Interviewer: The target is the sulfurtransferase complex subunit TusB, from Gammaproteobacteria: MAVLHILSNPDAAASCLASMADGDALLILGDGAFALANLVPPERSGVIAQDALDRGIALSEGVDRLSYANFVEWVVAYRSSVSWT

The starting nanobody, numbered sequentially like the target: EVQLVESGGGLVQAGGSLGLSCSASGLSFSFSIMGWYRQAPGKQREFVARIYFDGSANYADTVKGRFTISRDNAKNTVYLQMNSLKPEDTAVYYCSSRYATLTDYWGQGTLVTVSS

Predicted complex (target, then binder):
């Protein structure tokens, strides 16, 4: 069963990545975007593009650029999610 | 149901240009991540280009400066303009979409042959 991990606290990034199983997805929003500098993105990962832009954070090729509409679609697609606040 | 239909493939001489298009249906196109992949005979499918909701794009190093991906949200269509074609660009080109379910959707492919 795939889990959506929602990262909004950059200090939780290491714990989040350590908890992810194969097939899980990472969705980064808000201040979580600051973690992008030090994170090796999982295969299925995305960041809210506006949140990265608002914080001056460059968007890497390893992370999909998402709108807030995409965020809603990701949340609906997964049966369970874990928030890392 | 999601359908992706590629067109524009054909035979072209090295150094030439060719434009591909992919019509999409069954998805919310404006929010979809659209892309192009290619598969040469005997090789694994490889990434070519990807375009996001805001028009920003990523390219494989082997095509940067020669290929341009674009999208027309009003027509639910993504394009790949291929310039300065080389024989090594010969492949079946696949349109791809990543949408709502995090599932990659694929077209049937269109063959591009670049002759010397």
């Amino acid at each position: 069963m795939a889990v959506l991990h929602i990262l909004s606290n950059p200090d939780a990034a290491a714990s989040c990545l350590a908890s992810m199983a194969d097939g899980d997805a990472l969705l980064i929003l808000g201040d979580g975007a600051f973690a992008l500098a030090n994170l090796v993105p999982p295969e299925r990962s995305g960041v809210i593009a506006q949140d990265a832009l608002d914080r001056g954070i460059a968007l890497s090729e390893g992370v999909d650029r998402l709108s807030y509409a995409n965020f809603v679609e990701w949340v609906v697609a997964y049966r369970s999610s874990v928030s890392w606040t | 149901e999601v359908q992706l239909v590629e067109s524009g493939g054909g035979l072209v001489q090295a150094g030439g240009s060719l434009g591909l298009s992919c019509s999409a249906s069954g998805l919310s196109f404006s929010f979809s991540i659209m892309g192009w992949y290619r598969q040469a005979p005997g090789k694994q499918r490889e990434f070519v280009a990807r375009i996001y909701f805001d028009g920003s794009a990523n390219y494989a190093d082997t095509v940067k400066g020669r290929f341009t991906i674009s999208r027309d949200n009003a027509k639910n269509t993504v394009y790949l303009q291929m310039n300065s074609l080389k024989p090594e660009d010969t492949a079946v080109y696949y349109c791809s979409s990543r949408y709502a379910t995090l599932t990659d959707y694929w077209g049937q492919g269109t063959l591009v042959t670049v002759s010397s």

All structures and changes in binding here are computed, not measured.

The first trial combines R50->G in the binder's CDR2 with L102->Y in CDR3. R50 only grazes target E61 and D64, while L102 rests against Y78. What happens?

Designer: The design ranks far lower and has no reliable placement on the target. The pairing hides which replacement is responsible.

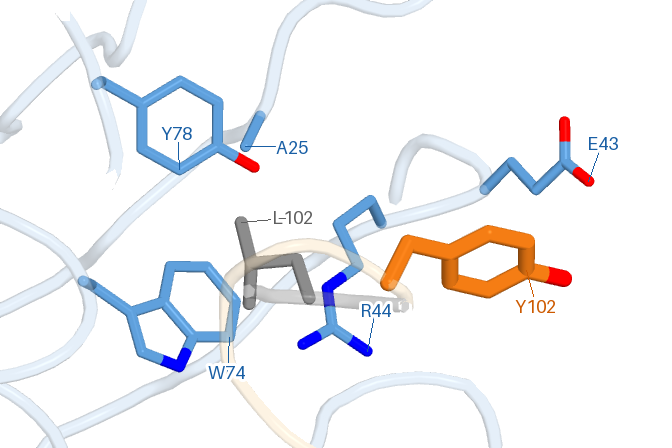
L102->Y near target R44, W74 and Y78, with the old side chain gray, the new one orange and target residues blue. Each close-up shows one of several predicted models, with close polar atoms joined by dashes; a bond that most other predictions lack is treated as absent in the text.

Interviewer: What about N58->Y in CDR2 with A100->M in CDR3? N58 touches target E61 and hydrogen-bonds to R65, and A100 touches E73.

Designer: That is a large predicted loss, with an uncertain pose. Either larger side chain could crowd the interface.

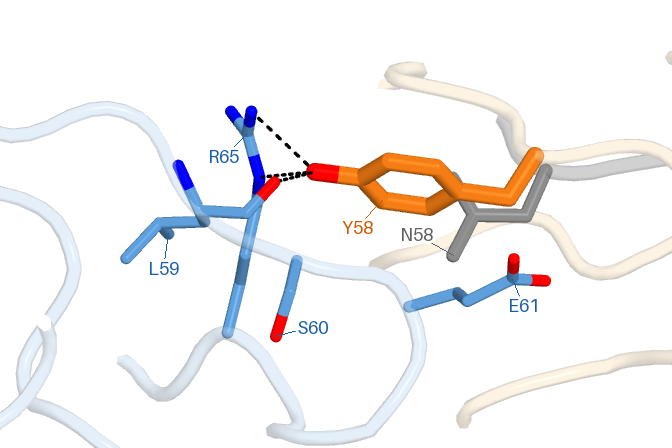
N58->Y beside target S60, E61 and R65.

Interviewer: CDR3's R98 forms a salt bridge with target D64. How does R98->G fare?

Designer: It ranks lower, without a dependable pose. Glycine removes the positive charge and may also loosen the loop.

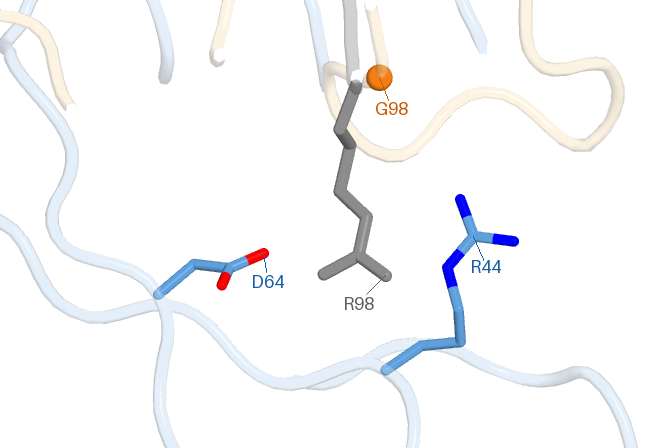
R98->G with target R44 and D64.

Interviewer: Next come F31->M in CDR1 and D104->E in CDR3. F31 touches target A69 and hydrogen-bonds through its backbone to N70, while D104 pairs with R44.

Designer: The ranking is essentially unchanged, so neither is kept. M31 preserves both interactions, but E104 has no lasting target contact. The ring and that salt bridge seem dispensable, unless the effects cancel.

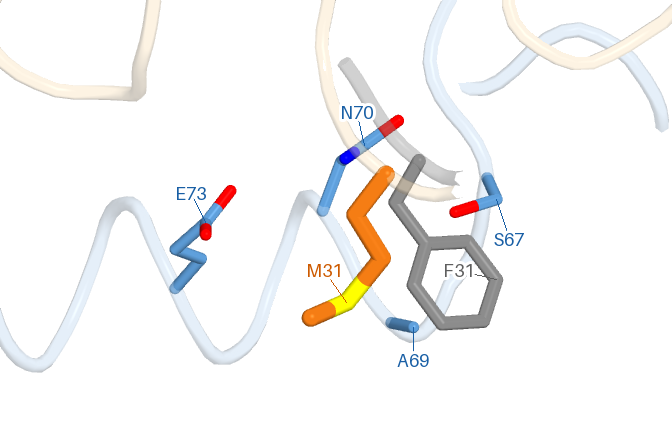
F31->M near target A69, N70 and E73.

Interviewer: And A100->M alone, where the alanine meets target E73?

Designer: It is predicted to bind more weakly, and its placement is unclear. Space there may be limited. The drop is smaller than with N58->Y included, suggesting that replacement also costs something.

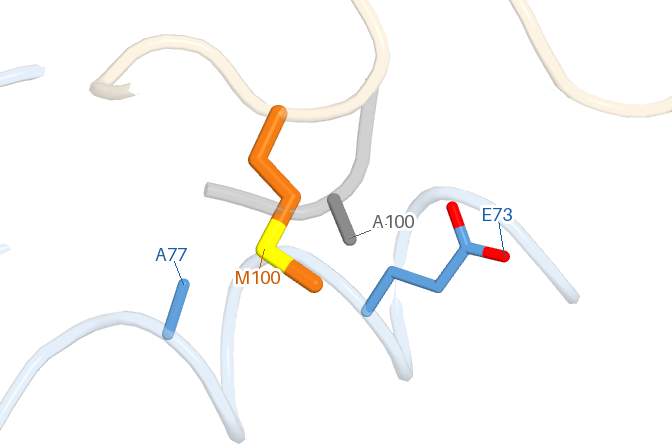
A100->M beside target E73 and A77.

Interviewer: Y52 in CDR2 lies against target D64 and R65, hydrogen-bonding to D64. What does Y52->G do?

Designer: The design is far inferior by the score, with no trustworthy pose. Losing both the ring's surface and its hydroxyl probably explains that.

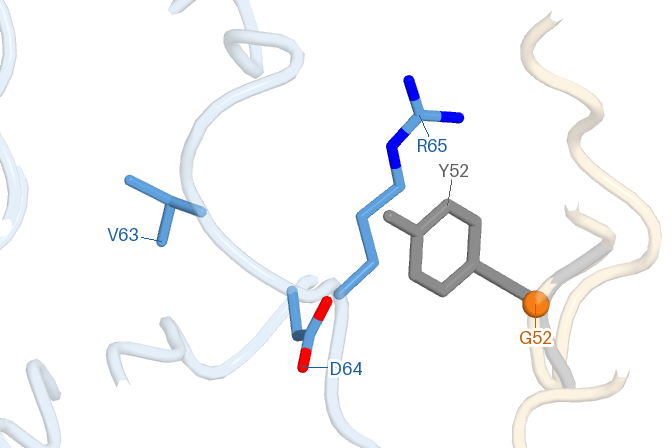
Y52->G, overlaid on the earlier pose, with target V63, D64 and R65.

Interviewer: Its neighbour F53 sits against target A49, R65, L66 and S67. What about F53->I?

Designer: A large predicted loss follows, and the pose becomes uncertain. Isoleucine is hydrophobic too, but probably cannot cover that patch as a flat ring does.

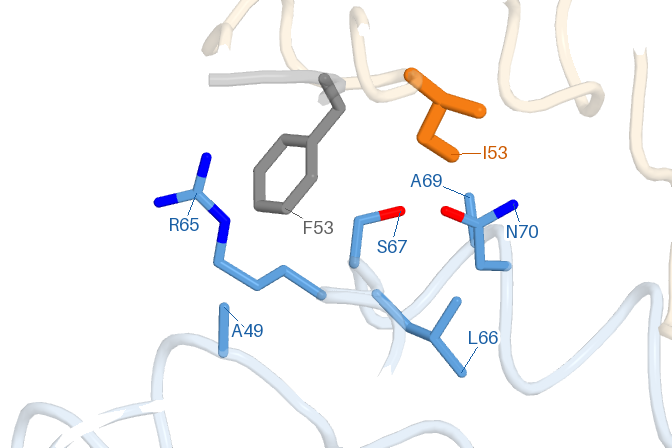
F53->I near target A49, R65, L66 and S67.

Interviewer: And F53->V, at that same patch?

Designer: It also ranks far lower, with no clear placement. Valine is smaller still, which fits the same explanation.

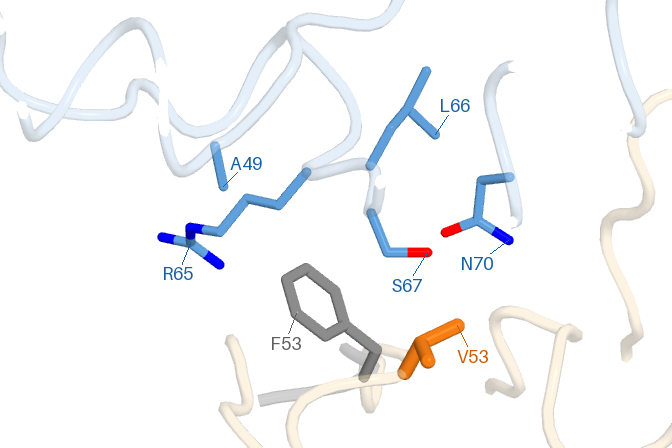
F53->V with target A49, R65, L66 and S67.

Interviewer: T101 in CDR3 has no consistent contact with the target. What comes of T101->R?

Designer: It is predicted to bind far more tightly and becomes the best design so far. R101 forms a salt bridge with target D64, hydrogen-bonds to E43's backbone, and lies against R44 and W74, while its own backbone bonds to R44. Binder F31, Y99 and A100 gain contacts with target N70, A77 and W74, respectively. The long side chain apparently reaches a site threonine leaves empty.

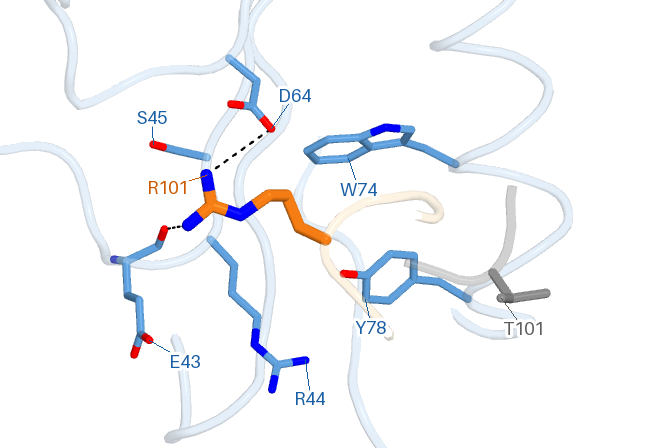
T101->R, with the old binder overlaid on the new pose, near target E43, R44, D64 and W74.

Interviewer: With R101 in place, what about I33->L in CDR1, where isoleucine touches target D64?

Designer: It ranks far below the best design so far and lacks a reliable pose. These residues are isomers, so shape may matter, though the contacts don't explain so large a drop.

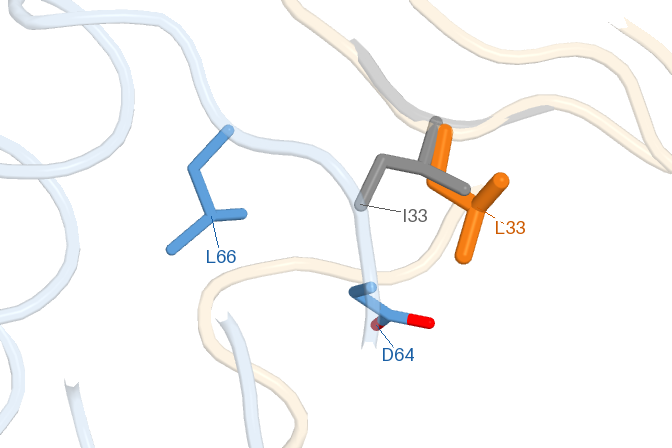
I33->L beside target D64 and L66.

Interviewer: Now F53->L with L102->R. F53 covers target A49 and R65 through S67, and L102 now touches A77 and Y78.

Designer: The prediction is a large loss, with placement in doubt. Removing the ring or putting charge against a hydrophobic surface could each contribute.

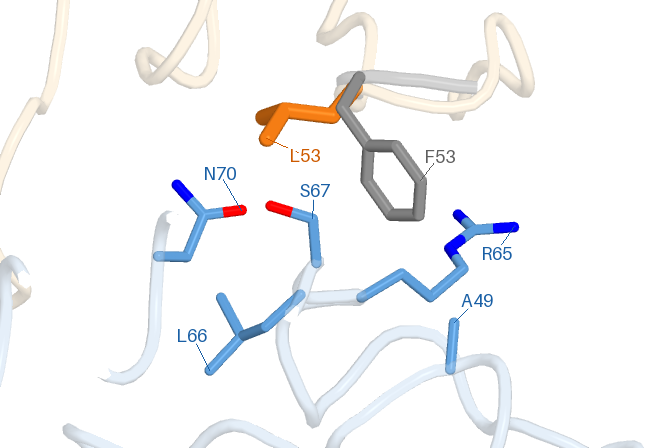
F53->L, overlaid on the earlier pose, with target A49, R65, L66 and S67.

Interviewer: How about F31->L with R101->Y? F31 touches target A69, N70 and E73, and R101 lies against R44 and W74 while pairing with D64.

Designer: The pair ranks higher, and both carry forward. L31 keeps the A69 contact and the backbone bond to N70. Y101 retains the hydrogen bonds to E43 and R44, lies against R44, S45, D64 and W74, and trades the salt bridge for a hydrogen bond to D64. Positive charge at 101 seems unnecessary, although neither replacement can take sole credit.

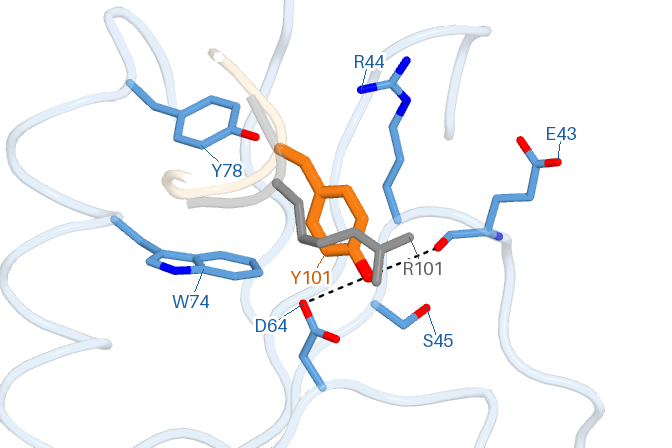
R101->Y among target E43, R44, S45, D64 and W74.

Interviewer: Next, Y52->Q with R98->Y. Y52 hydrogen-bonds to target D64 and touches R65, and R98 makes its salt bridge with D64.

Designer: By the score it is far inferior, and no pose is convincing. Disturbing both partners of D64 may be the cause, but their shares can't be separated.

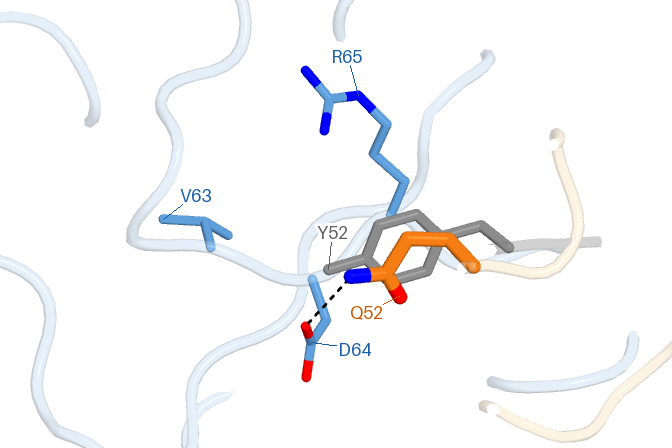
Y52->Q near target V63, D64 and R65.

Interviewer: What about Y101->W? The tyrosine touches target R44, S45, D64 and W74, with hydrogen bonds to E43, R44 and D64.

Designer: That brings a predicted gain and is the new best design so far. W101 gives up the E43 bond but keeps those to R44 and D64. It still touches R44, S45 and W74, and adds L4, A25, L27, G46 and L66. The larger ring probably fills a hydrophobic pocket while its NH satisfies D64.

Elsewhere, binder L31 gains contact with target E73 and a backbone bond to W74, which I33 now touches too. Binder S56 stops packing against R65, and Y99 leaves E73 and A77.

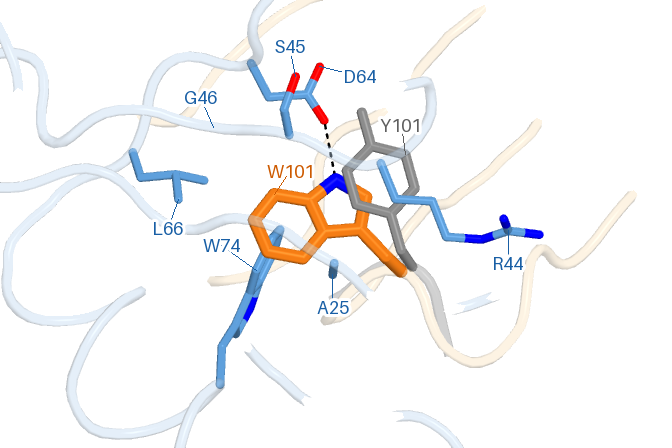
Y101->W among target A25, R44, G46, D64, L66 and W74.

Interviewer: Keeping W101, what about Y52->F with F53->I? Y52 hydrogen-bonds to target D64, and F53 covers A49 and R65 through S67.

Designer: It is predicted to bind much more weakly, with an unresolved pose. F53->I alone was already costly, so this says little about Y52's hydroxyl.

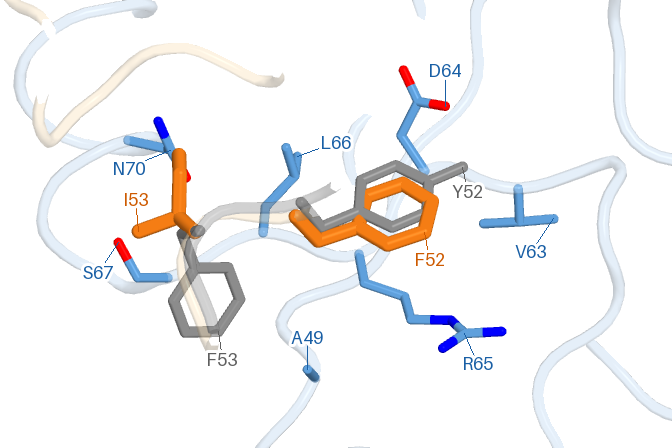
Y52->F and F53->I with target A49, D64, R65, L66 and S67.

Interviewer: And F53->L by itself, replacing the ring on that patch?

Designer: The design ranks far lower. L53 leaves the patch and touches target N70 instead. Binder W101 loses target L27, although Y99 gains a hydrogen bond to E73's backbone. As with isoleucine and valine, an aliphatic side chain seems a poor substitute for the ring.

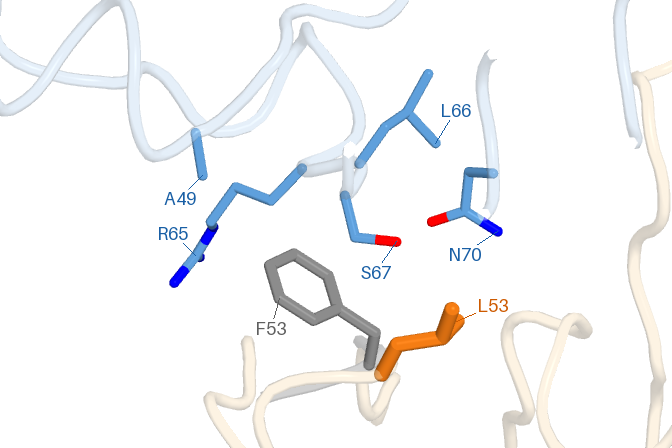
F53->L near target A49, R65, L66, S67 and N70.

Interviewer: I33 now touches target D64 and W74. What does I33->R do?

Designer: It gives a large predicted loss. R33 forms a salt bridge with D64, and binder Y99 and W101 gain some contacts. However, hydrogen bonds disappear between binder L31 and target W74, Y52 and D64, and N58 and R65. Arginine probably disrupts its neighbours, and the leucine result also suggests a close fit around isoleucine.

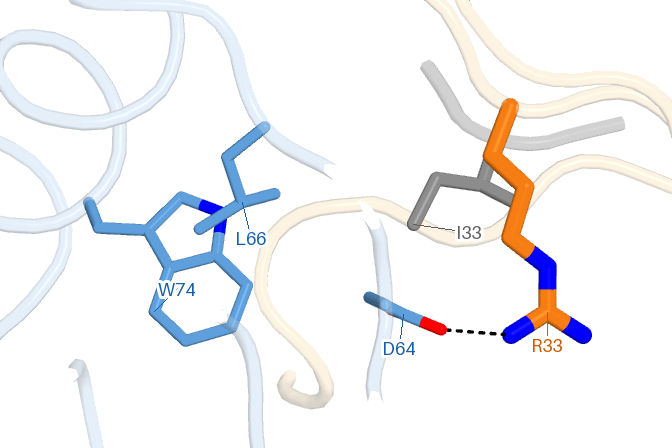
I33->R beside target D64, L66 and W74.

Interviewer: Which design is best overall?

Designer: The one carrying F31->L and T101->W. It ranks far above the start, and its interface is predicted with confidence: EVQLVESGGGLVQAGGSLGLSCSASGLSFSLSIMGWYRQAPGKQREFVARIYFDGSANYADTVKGRFTISRDNAKNTVYLQMNSLKPEDTAVYYCSSRYAWLTDYWGQGTLVTVSS

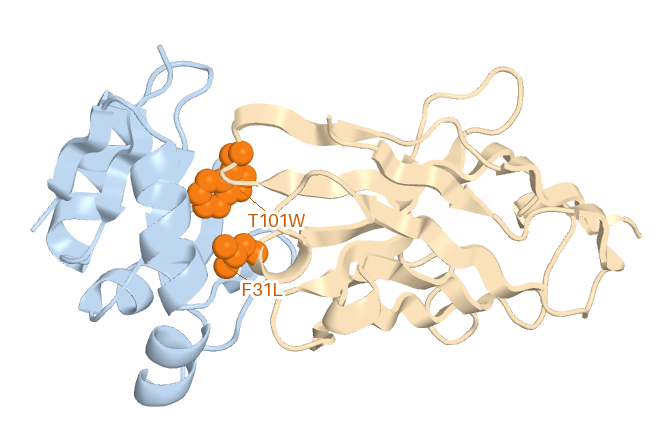
The final complex, with the target pale blue, the binder pale orange and side chains differing from the start as orange spheres.

Interviewer: What does this target want from a binder?

Designer: The predictions favor a large side chain at binder position 101, preferably tryptophan, reaching toward target L4, L27, L66 and W74 while hydrogen-bonding to D64. They favor phenylalanine at 53 over target A49 and R65 through S67, and isoleucine at 33 beside D64 and W74. Target D64 is the polar hub, with binder Y52 supplying a hydrogen bond and R98 a salt bridge, while binder S56 and N58 hydrogen-bond to target R65.

Binder position 31 appears more tolerant, keeping its backbone bond to target N70 as phenylalanine, methionine or leucine. The predictions argue against aliphatic residues at 53, glycine at 52 or 98, methionine at 100, and leucine or arginine at 33, where even a new salt bridge does not make up for the lost fit.